Substitutions in a minibinder against a DNA ligase D 3'-phosphoesterase domain

The target was a DNA ligase D 3'-phosphoesterase domain-containing protein from Planctomycetota.

Target sequence: MTCGDQLSREFFMAINKIQKQFVISRHTTSDGVHWDLMLDMDAVLWTWRLNSPPAEIKNGPITAERIGDHPLRFLTYEGPVQNNTGQVKIADKGIYSLYEQTDNSLLIDVRGEILKGQFIFSKTERSLWKVTAL

Starting minibinder sequence: DVLERLQRFVRQLFEMYTNGFTRSELEAIEREIDELFAENAGDEAARAAAGFFRRLRALLRKQLQ

Predicted starting complex, target first:
């Protein structure tokens, strides 16, 4: 009937007026590659470590590890990290809207260059979370 | 207001998804949601939300399996 993704976005924009930034950074070290998804939560970036690039997240569900909060400068930072033993490049960026939150879960709408749509982040055990595309 | 009712249903479904629910609880809220959409078929917010609600309900149904 209607374009579902576009209409759903209009609904979420209508019910949440606060948009914040997000970034997904690709970390390369001698041990391999991972991605950190970071959500701007005003004072810090809430951060989940992923083994999947942004393009694969929407095919979910995927496992993510909640790790330490990051300083806001990582919203735009690219370059060396870990005393020049690793490197960061931005793999995706944009805005997100937080619609629902509990102690152990988030429902968000993401408008990235690659990652787009609605996702539920839900804690499964201690630091392990699941990211599920709607 | 239709938008406010839609927002409350989103919260209810999300809390059910995260906290657990019974088949009866899902069926009850689905009847309320179906009634809201039937009563407001021409409403822009209801039209905009329909796809999202279908996807969220599908996630809840998978948890019953």
């Amino acid at each position: 009937m209607t374009c579902g993704d576009q209409l759903s976005r209009e609904f979420f924009m209508a019910i949440n007026k606060i948009q914040k930034q997000f970034v997904i950074s690709r970390h390369t070290t001698s041990d391999g590659v991972h991605w950190d998804l970071m959500l701007d939560m005003d004072a810090v970036l809430w951060t989940w470590r992923l083994n999947s690039p942004p393009a694969e997240i929407k095919n979910g569900p995927i496992t993510a590890e909640r790790i330490g909060d990051h300083p806001l400068r990582f919203l735009t930072y690219e370059g060396p990290v870990q005393n020049n033993t690793g490197q960061v490049k931005i793999a995706d960026k944009g805005i997100y809207s937080l619609y629902e939150q509990t102690d152990n879960s988030l429902l968000i709408d993401v408008r990235g260059e690659i990652l787009k749509g609605q996702f539920i982040f839900s804690k499964t055990e201690r630091s392990l979370w699941k990211v599920t595309a709607l | 207001d239709v938008l406010e009712r839609l927002q409350r249903f989103v919260r209810q479904l999300f809390e059910m998804y995260t906290n657990g629910f019974t088949r009866s609880e899902l069926e009850a809220i689905e009847r309320e949601i179906d009634e809201l959409f039937a009563e407001n078929a021409g409403d822009e917010a209801a039209r905009a939300a329909a796809g999202f609600f279908r996807r969220l309900r599908a996630l809840l149904r998978k948890q019953l399996q």

All structures and effects on binding were computed with a model rather than measured.

In round 1, L6V was applied to the starting design and was predicted to disfavor binding. Binder L6, in helix 1, rested against target F11, and so did the shorter valine, so the contacts did not explain the loss. The starting design remained the current lead.

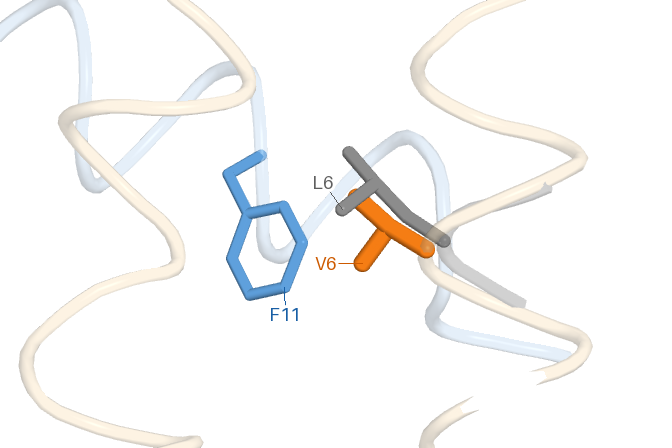
L6V beside target F11, with the old side chain in gray, the new one in orange and the target in blue. Throughout, dashed lines are the polar contacts of just the one model drawn; the text counts only contacts that most of the models share.

With F14K introduced in round 2, the predicted affinity fell steeply. Binder F14, in helix 1, had nestled among target E100, T102, S105, L106, L107 and I120, whereas the lysine variant could not be placed reliably. A flexible, charged side chain was probably a poor replacement for a ring on this partly hydrophobic surface, and it was dropped.

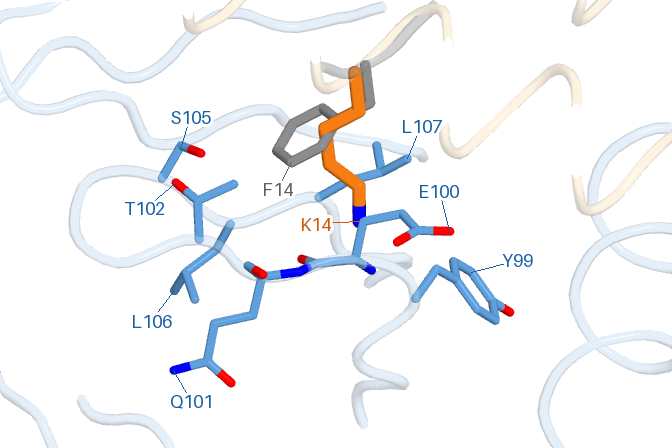
F14K laid onto the earlier pose, near target E100, T102, S105, L106 and L107.

Should F14H be adopted, the round 3 prediction said, the target would be held far more weakly. Histidine kept a flat ring, but a smaller and more polar one, and no dependable binding mode emerged. Aromatic character alone seemed insufficient beside target L107 and I120, and binder F14 stayed.

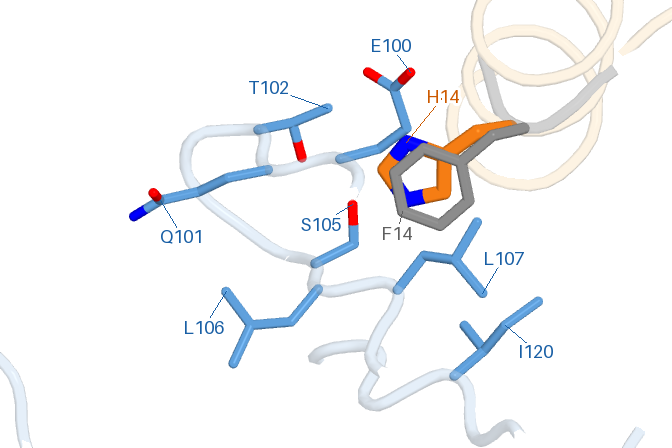
F14H superimposed on the earlier pose, with target E100, S105, L106, L107 and I120.

With Q7G, F52M and L56I in place in round 4, modelled binding fell sharply. Binder Q7, in helix 1, had touched target I15. In helix 3, binder F52 had lain against target F12, Q118 and L134, with a backbone hydrogen bond to target S8, and binder L56 had also met target L134. The variant's placement was uncertain, and no single substitution could be blamed. None was kept.

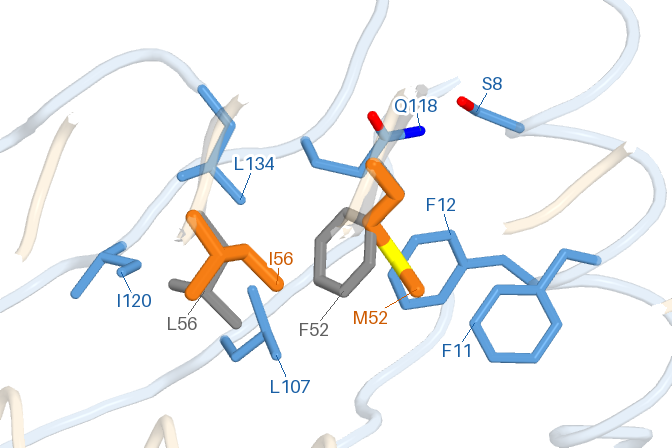
F52M and L56I laid onto the earlier pose, with target S8, F11, F12, Q118 and L134.

For E15R and T18V in round 5, the model's output was improved binding. Both lay in helix 1. Binder E15 had no lasting partner, while R15 grazed target Q101 and T102. Binder V18 sat against target S105 just as threonine had. Reversing a negative charge near target E100 may have helped, as may removing the threonine hydroxyl, but the effects were not separated. This variant became the current lead.

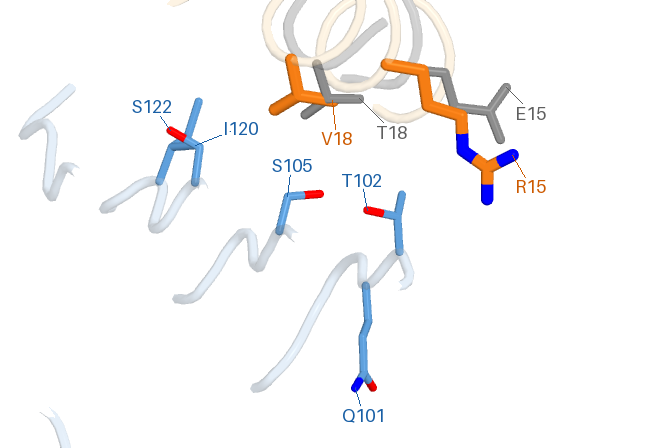
E15R and T18V with target Q101, T102 and S105.

Applied to the current lead in round 6, A48L was computed to be binding-neutral. Binder A48, in helix 3, contacted target L7 and F11, and leucine reached target E10 as well. The wider contact with the target helix brought no evident benefit in this design, so alanine was retained.

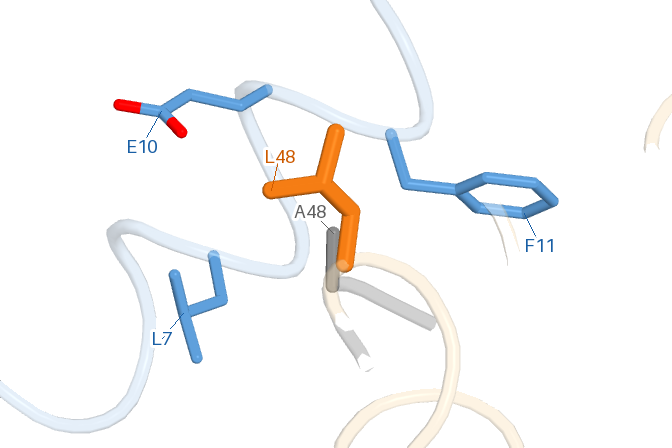
A48L with target L7, E10 and F11.

With F14Y introduced in round 7, the computed affinity dropped a long way. Tyrosine kept the ring's contacts with target E100, S105, L106, L107 and I120, and added hydrogen bonds to the S105 side chain and the backbone of S105 and L106. Elsewhere, binder R15 settled against target T102, and binder L56 lost target L134. The new bonds may not have repaid the cost of fitting a hydroxyl into the site and stripping away its water. Phenylalanine was kept.

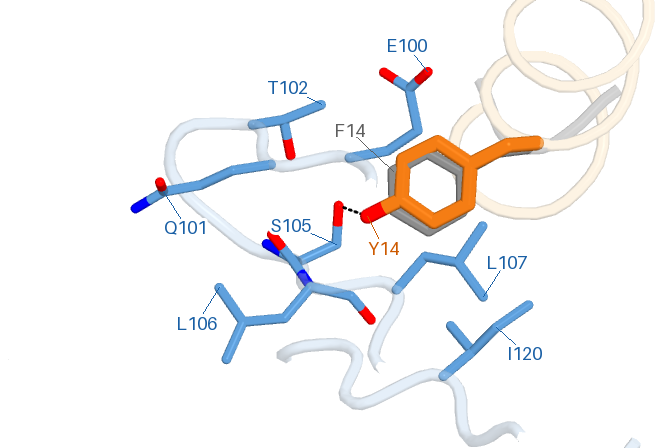
F14Y among target E100, S105, L106, L107 and I120.

Were A49W and L56Y adopted, as tried in round 8, the target was expected to be held much more weakly. In helix 3, binder A49 had sat against target F11, but tryptophan met target M13 instead. Binder Y56 kept leucine's contact with target L134 and added I120. The whole binder shifted, separating its L3 from target I15 and its A48 from target F11. The added bulk probably did not fit the original arrangement, although either residue could have been responsible. Both were discarded.

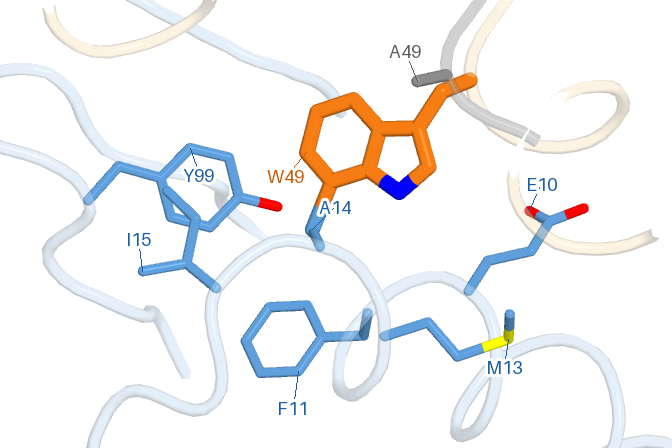
A49W with target E10, F11, M13 and A14.

With F14L and F52Y in place in round 9, predicted binding fell heavily, and the model gave no trustworthy complex. The pair removed the binder ring lying by target L107 and I120 and put a hydroxyl on the one by target F12, Q118 and L134. Earlier results at binder position 14 made F14L a plausible cause, but it was not tested alone. The current lead stood.

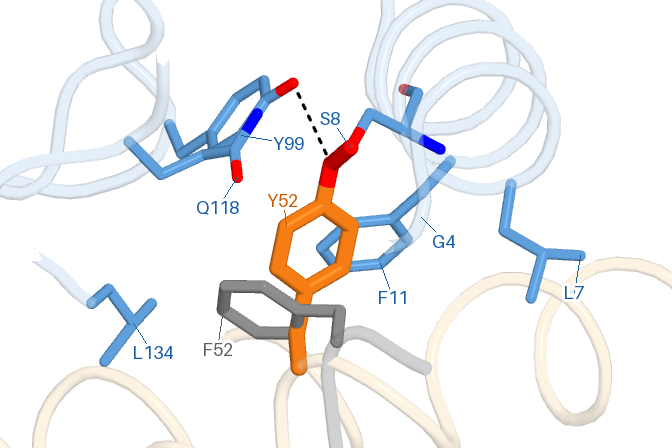
F52Y with target S8, F11, Q118 and L134.

For Q7V and F52S in round 10, the model returned greatly impaired binding. Binder Q7 had leaned on target I15 and hydrogen-bonded to its backbone, a bond that a valine side chain could not make. Serine at binder position 52 offered little to cover target F12 and L134. Either loss might have mattered, but the variant's position was too uncertain to show new contacts. Neither substitution went forward.

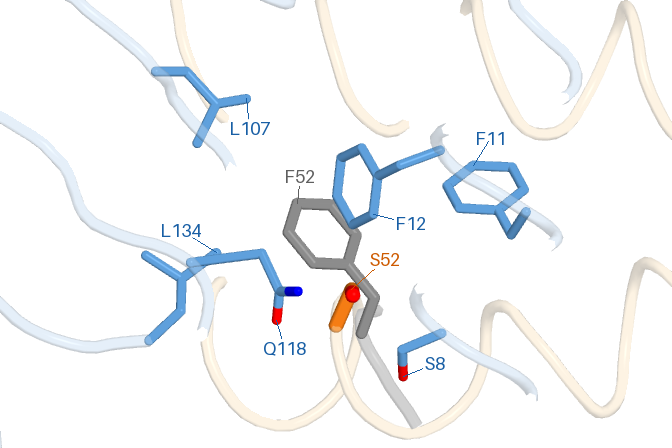
F52S with target F11, F12, Q118 and L134.

Applied to the current lead in round 11, L3E was neutral for predicted binding. Binder L3, near the start of helix 1, had touched target F11 and I15, while glutamate found no regular partner. Binder V10 and A48 also lost touch with target F11. That these losses cost so little suggested a forgiving edge of the interface. With nothing gained, leucine stayed.

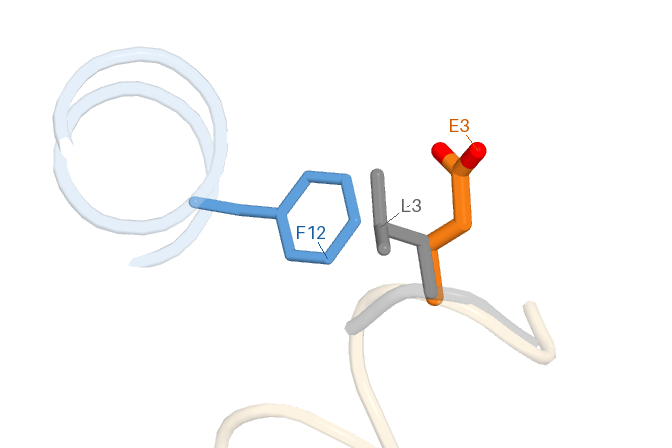
L3E with target F12, the old binder laid onto the new pose.

With R55F introduced in round 12, the modelled affinity fell by a wide margin. Binder R55, in helix 3, had lain along target L134 and hydrogen-bonded to its backbone and to target Q118. The variant could not be positioned with any certainty. A phenylalanine side chain could donate no hydrogen bonds, which probably left these polar groups at the target's C-terminus and nearby without a partner. Arginine was retained.

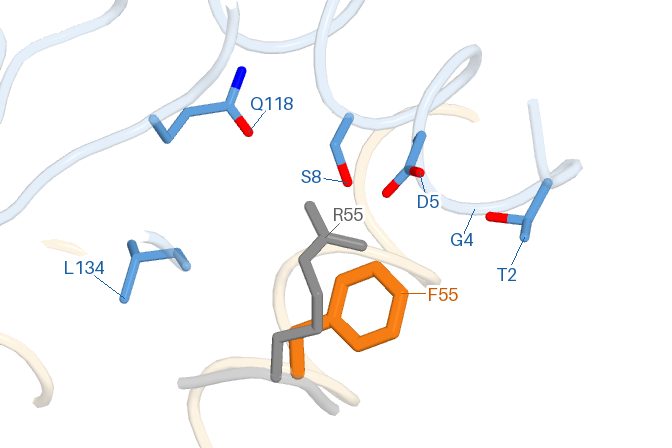
R55F with target D5, S8, Q118 and L134.

Should L6A, Q7D and F52L be adopted, round 13 predicted, the target would be held more tightly. Binder A6 still touched target F11. Binder D7 stayed against target I15 but exchanged the hydrogen bond there for bonds with target Y99. Binder L52 kept target F12 and Q118, gave up L134 and settled against S8 and F11. Binder R11 also moved its packing from target E100 to Y99, bonding to the Y99 backbone.

The gain could have come from the new links to target Y99 or from leucine's fit against the target helix. Since shortening binder L6 to valine had hurt, alanine there was not necessarily helpful in itself. All three substitutions entered the current lead together.

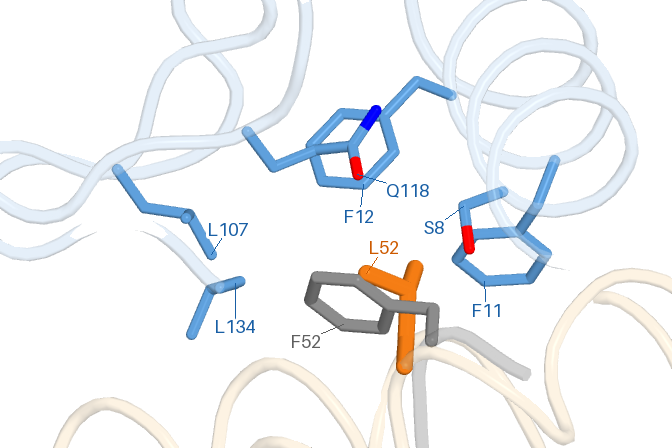
F52L with target S8, F11, F12, Q118 and L134.

With A48L in place again in round 14, computed binding rose. Binder A48 now touched only target F11, and leucine extended that to L7 and E10. Binder R11 regained its packing against target E100, while binder D7 lost its backbone hydrogen bond to target Y99 and binder L52 left target Q118. Leucine had the same partners as in round 6, where it made no difference, so its value apparently depended on the intervening substitutions, perhaps the smaller residue one turn away at position 52. A48L joined the current lead.

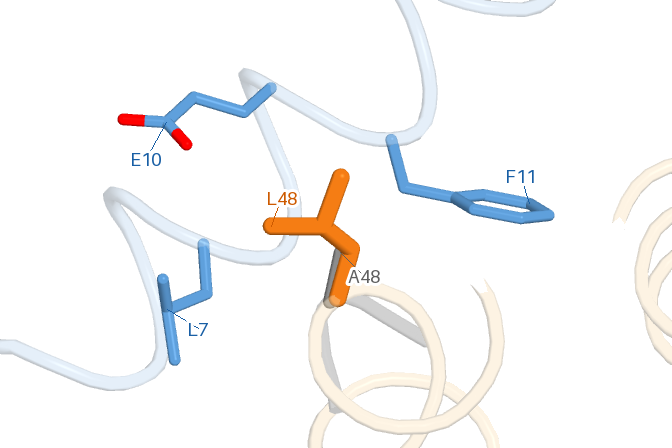
A48L beside target L7, E10 and F11.

For E44R and R47I in round 15, both in helix 3, the model's output was essentially unaltered binding. Binder E44 had made no persistent contact, whereas R44 formed a salt bridge with target E10. Binder position 47 only brushed target L7 with either side chain, and binder L52 lost target S8. The salt bridge may have been too exposed to water to add much. The pair was not kept.

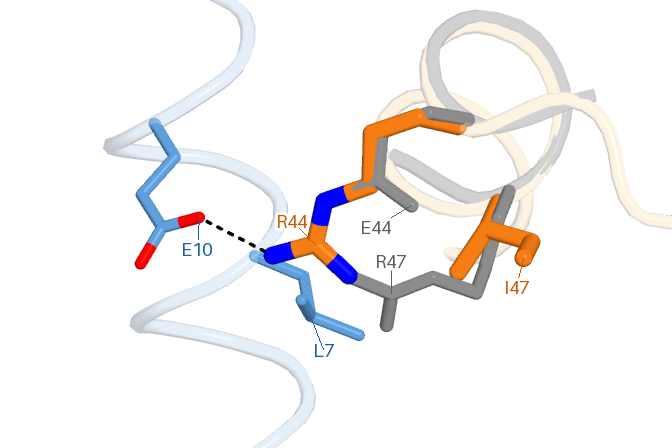
E44R and R47I with target L7 and E10.

Applied to the current lead in round 16, Y17F, E44R and R55K were together predicted to be binding-neutral. In helix 1, binder F17 stayed on target I120 and replaced tyrosine's hydrogen bond to target T132 with simple packing. Binder R44 again paired with target E10. Binder K55 lost arginine's hydrogen bonds to target S8 and the L134 backbone, but still bonded to Q118, lay against L134 and gained a salt bridge with target D5. Lysine seemed able to do much of arginine's job, though gains and losses among the three may have cancelled. The current lead was unchanged.

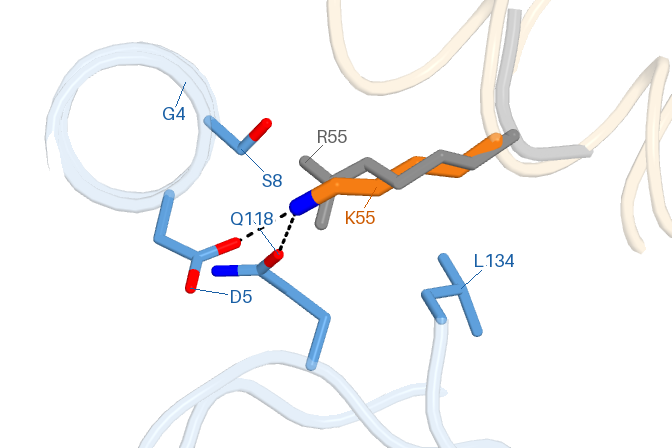
R55K with target D5, S8, Q118 and L134.

The best design overall came from round 14 and carried L6A, Q7D, E15R, T18V, A48L and F52L. It was predicted to bind far better than the starting design, with a confidently modelled interface.

Final sequence: DVLERADRFVRQLFRMYVNGFTRSELEAIEREIDELFAENAGDEAARLAAGLFRRLRALLRKQLQ

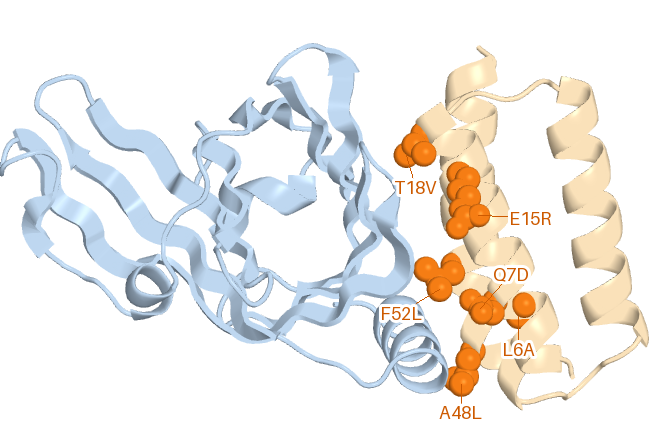
The final complex, with the target in pale blue, the binder in pale orange and the side chains that differ from the start as orange spheres.

The predictions favored a binder with phenylalanine at position 14, set against the target strands around L106, L107 and I120 and flanked by binder Y17 and V18. They also favored a positively charged hydrogen-bond donor at position 55, facing target Q118 and L134. Arginine served there, and lysine was tolerated alongside other substitutions. Target F11 was surrounded by aliphatic side chains at binder positions 3, 6, 10, 48, 49 and 52. Of these, L3 appeared dispensable, and L48 helped only once A6, D7 and L52 were present. Binder L56 and L59 covered target L134. On the polar side, binder D7 and R11 hydrogen-bonded to target Y99, and binder R11 and R15 formed salt bridges with target E100, although none of these positions was tested alone.

The predictions argued against charged or polar replacements at binder position 14, even a tyrosine that added hydrogen bonds, and against phenylalanine at 55, valine at 6 and large aromatics at 49 and 56 together. Methionine, tyrosine and serine at 52 appeared only in combinations that fared badly, so they remained suspect without being individually ruled out.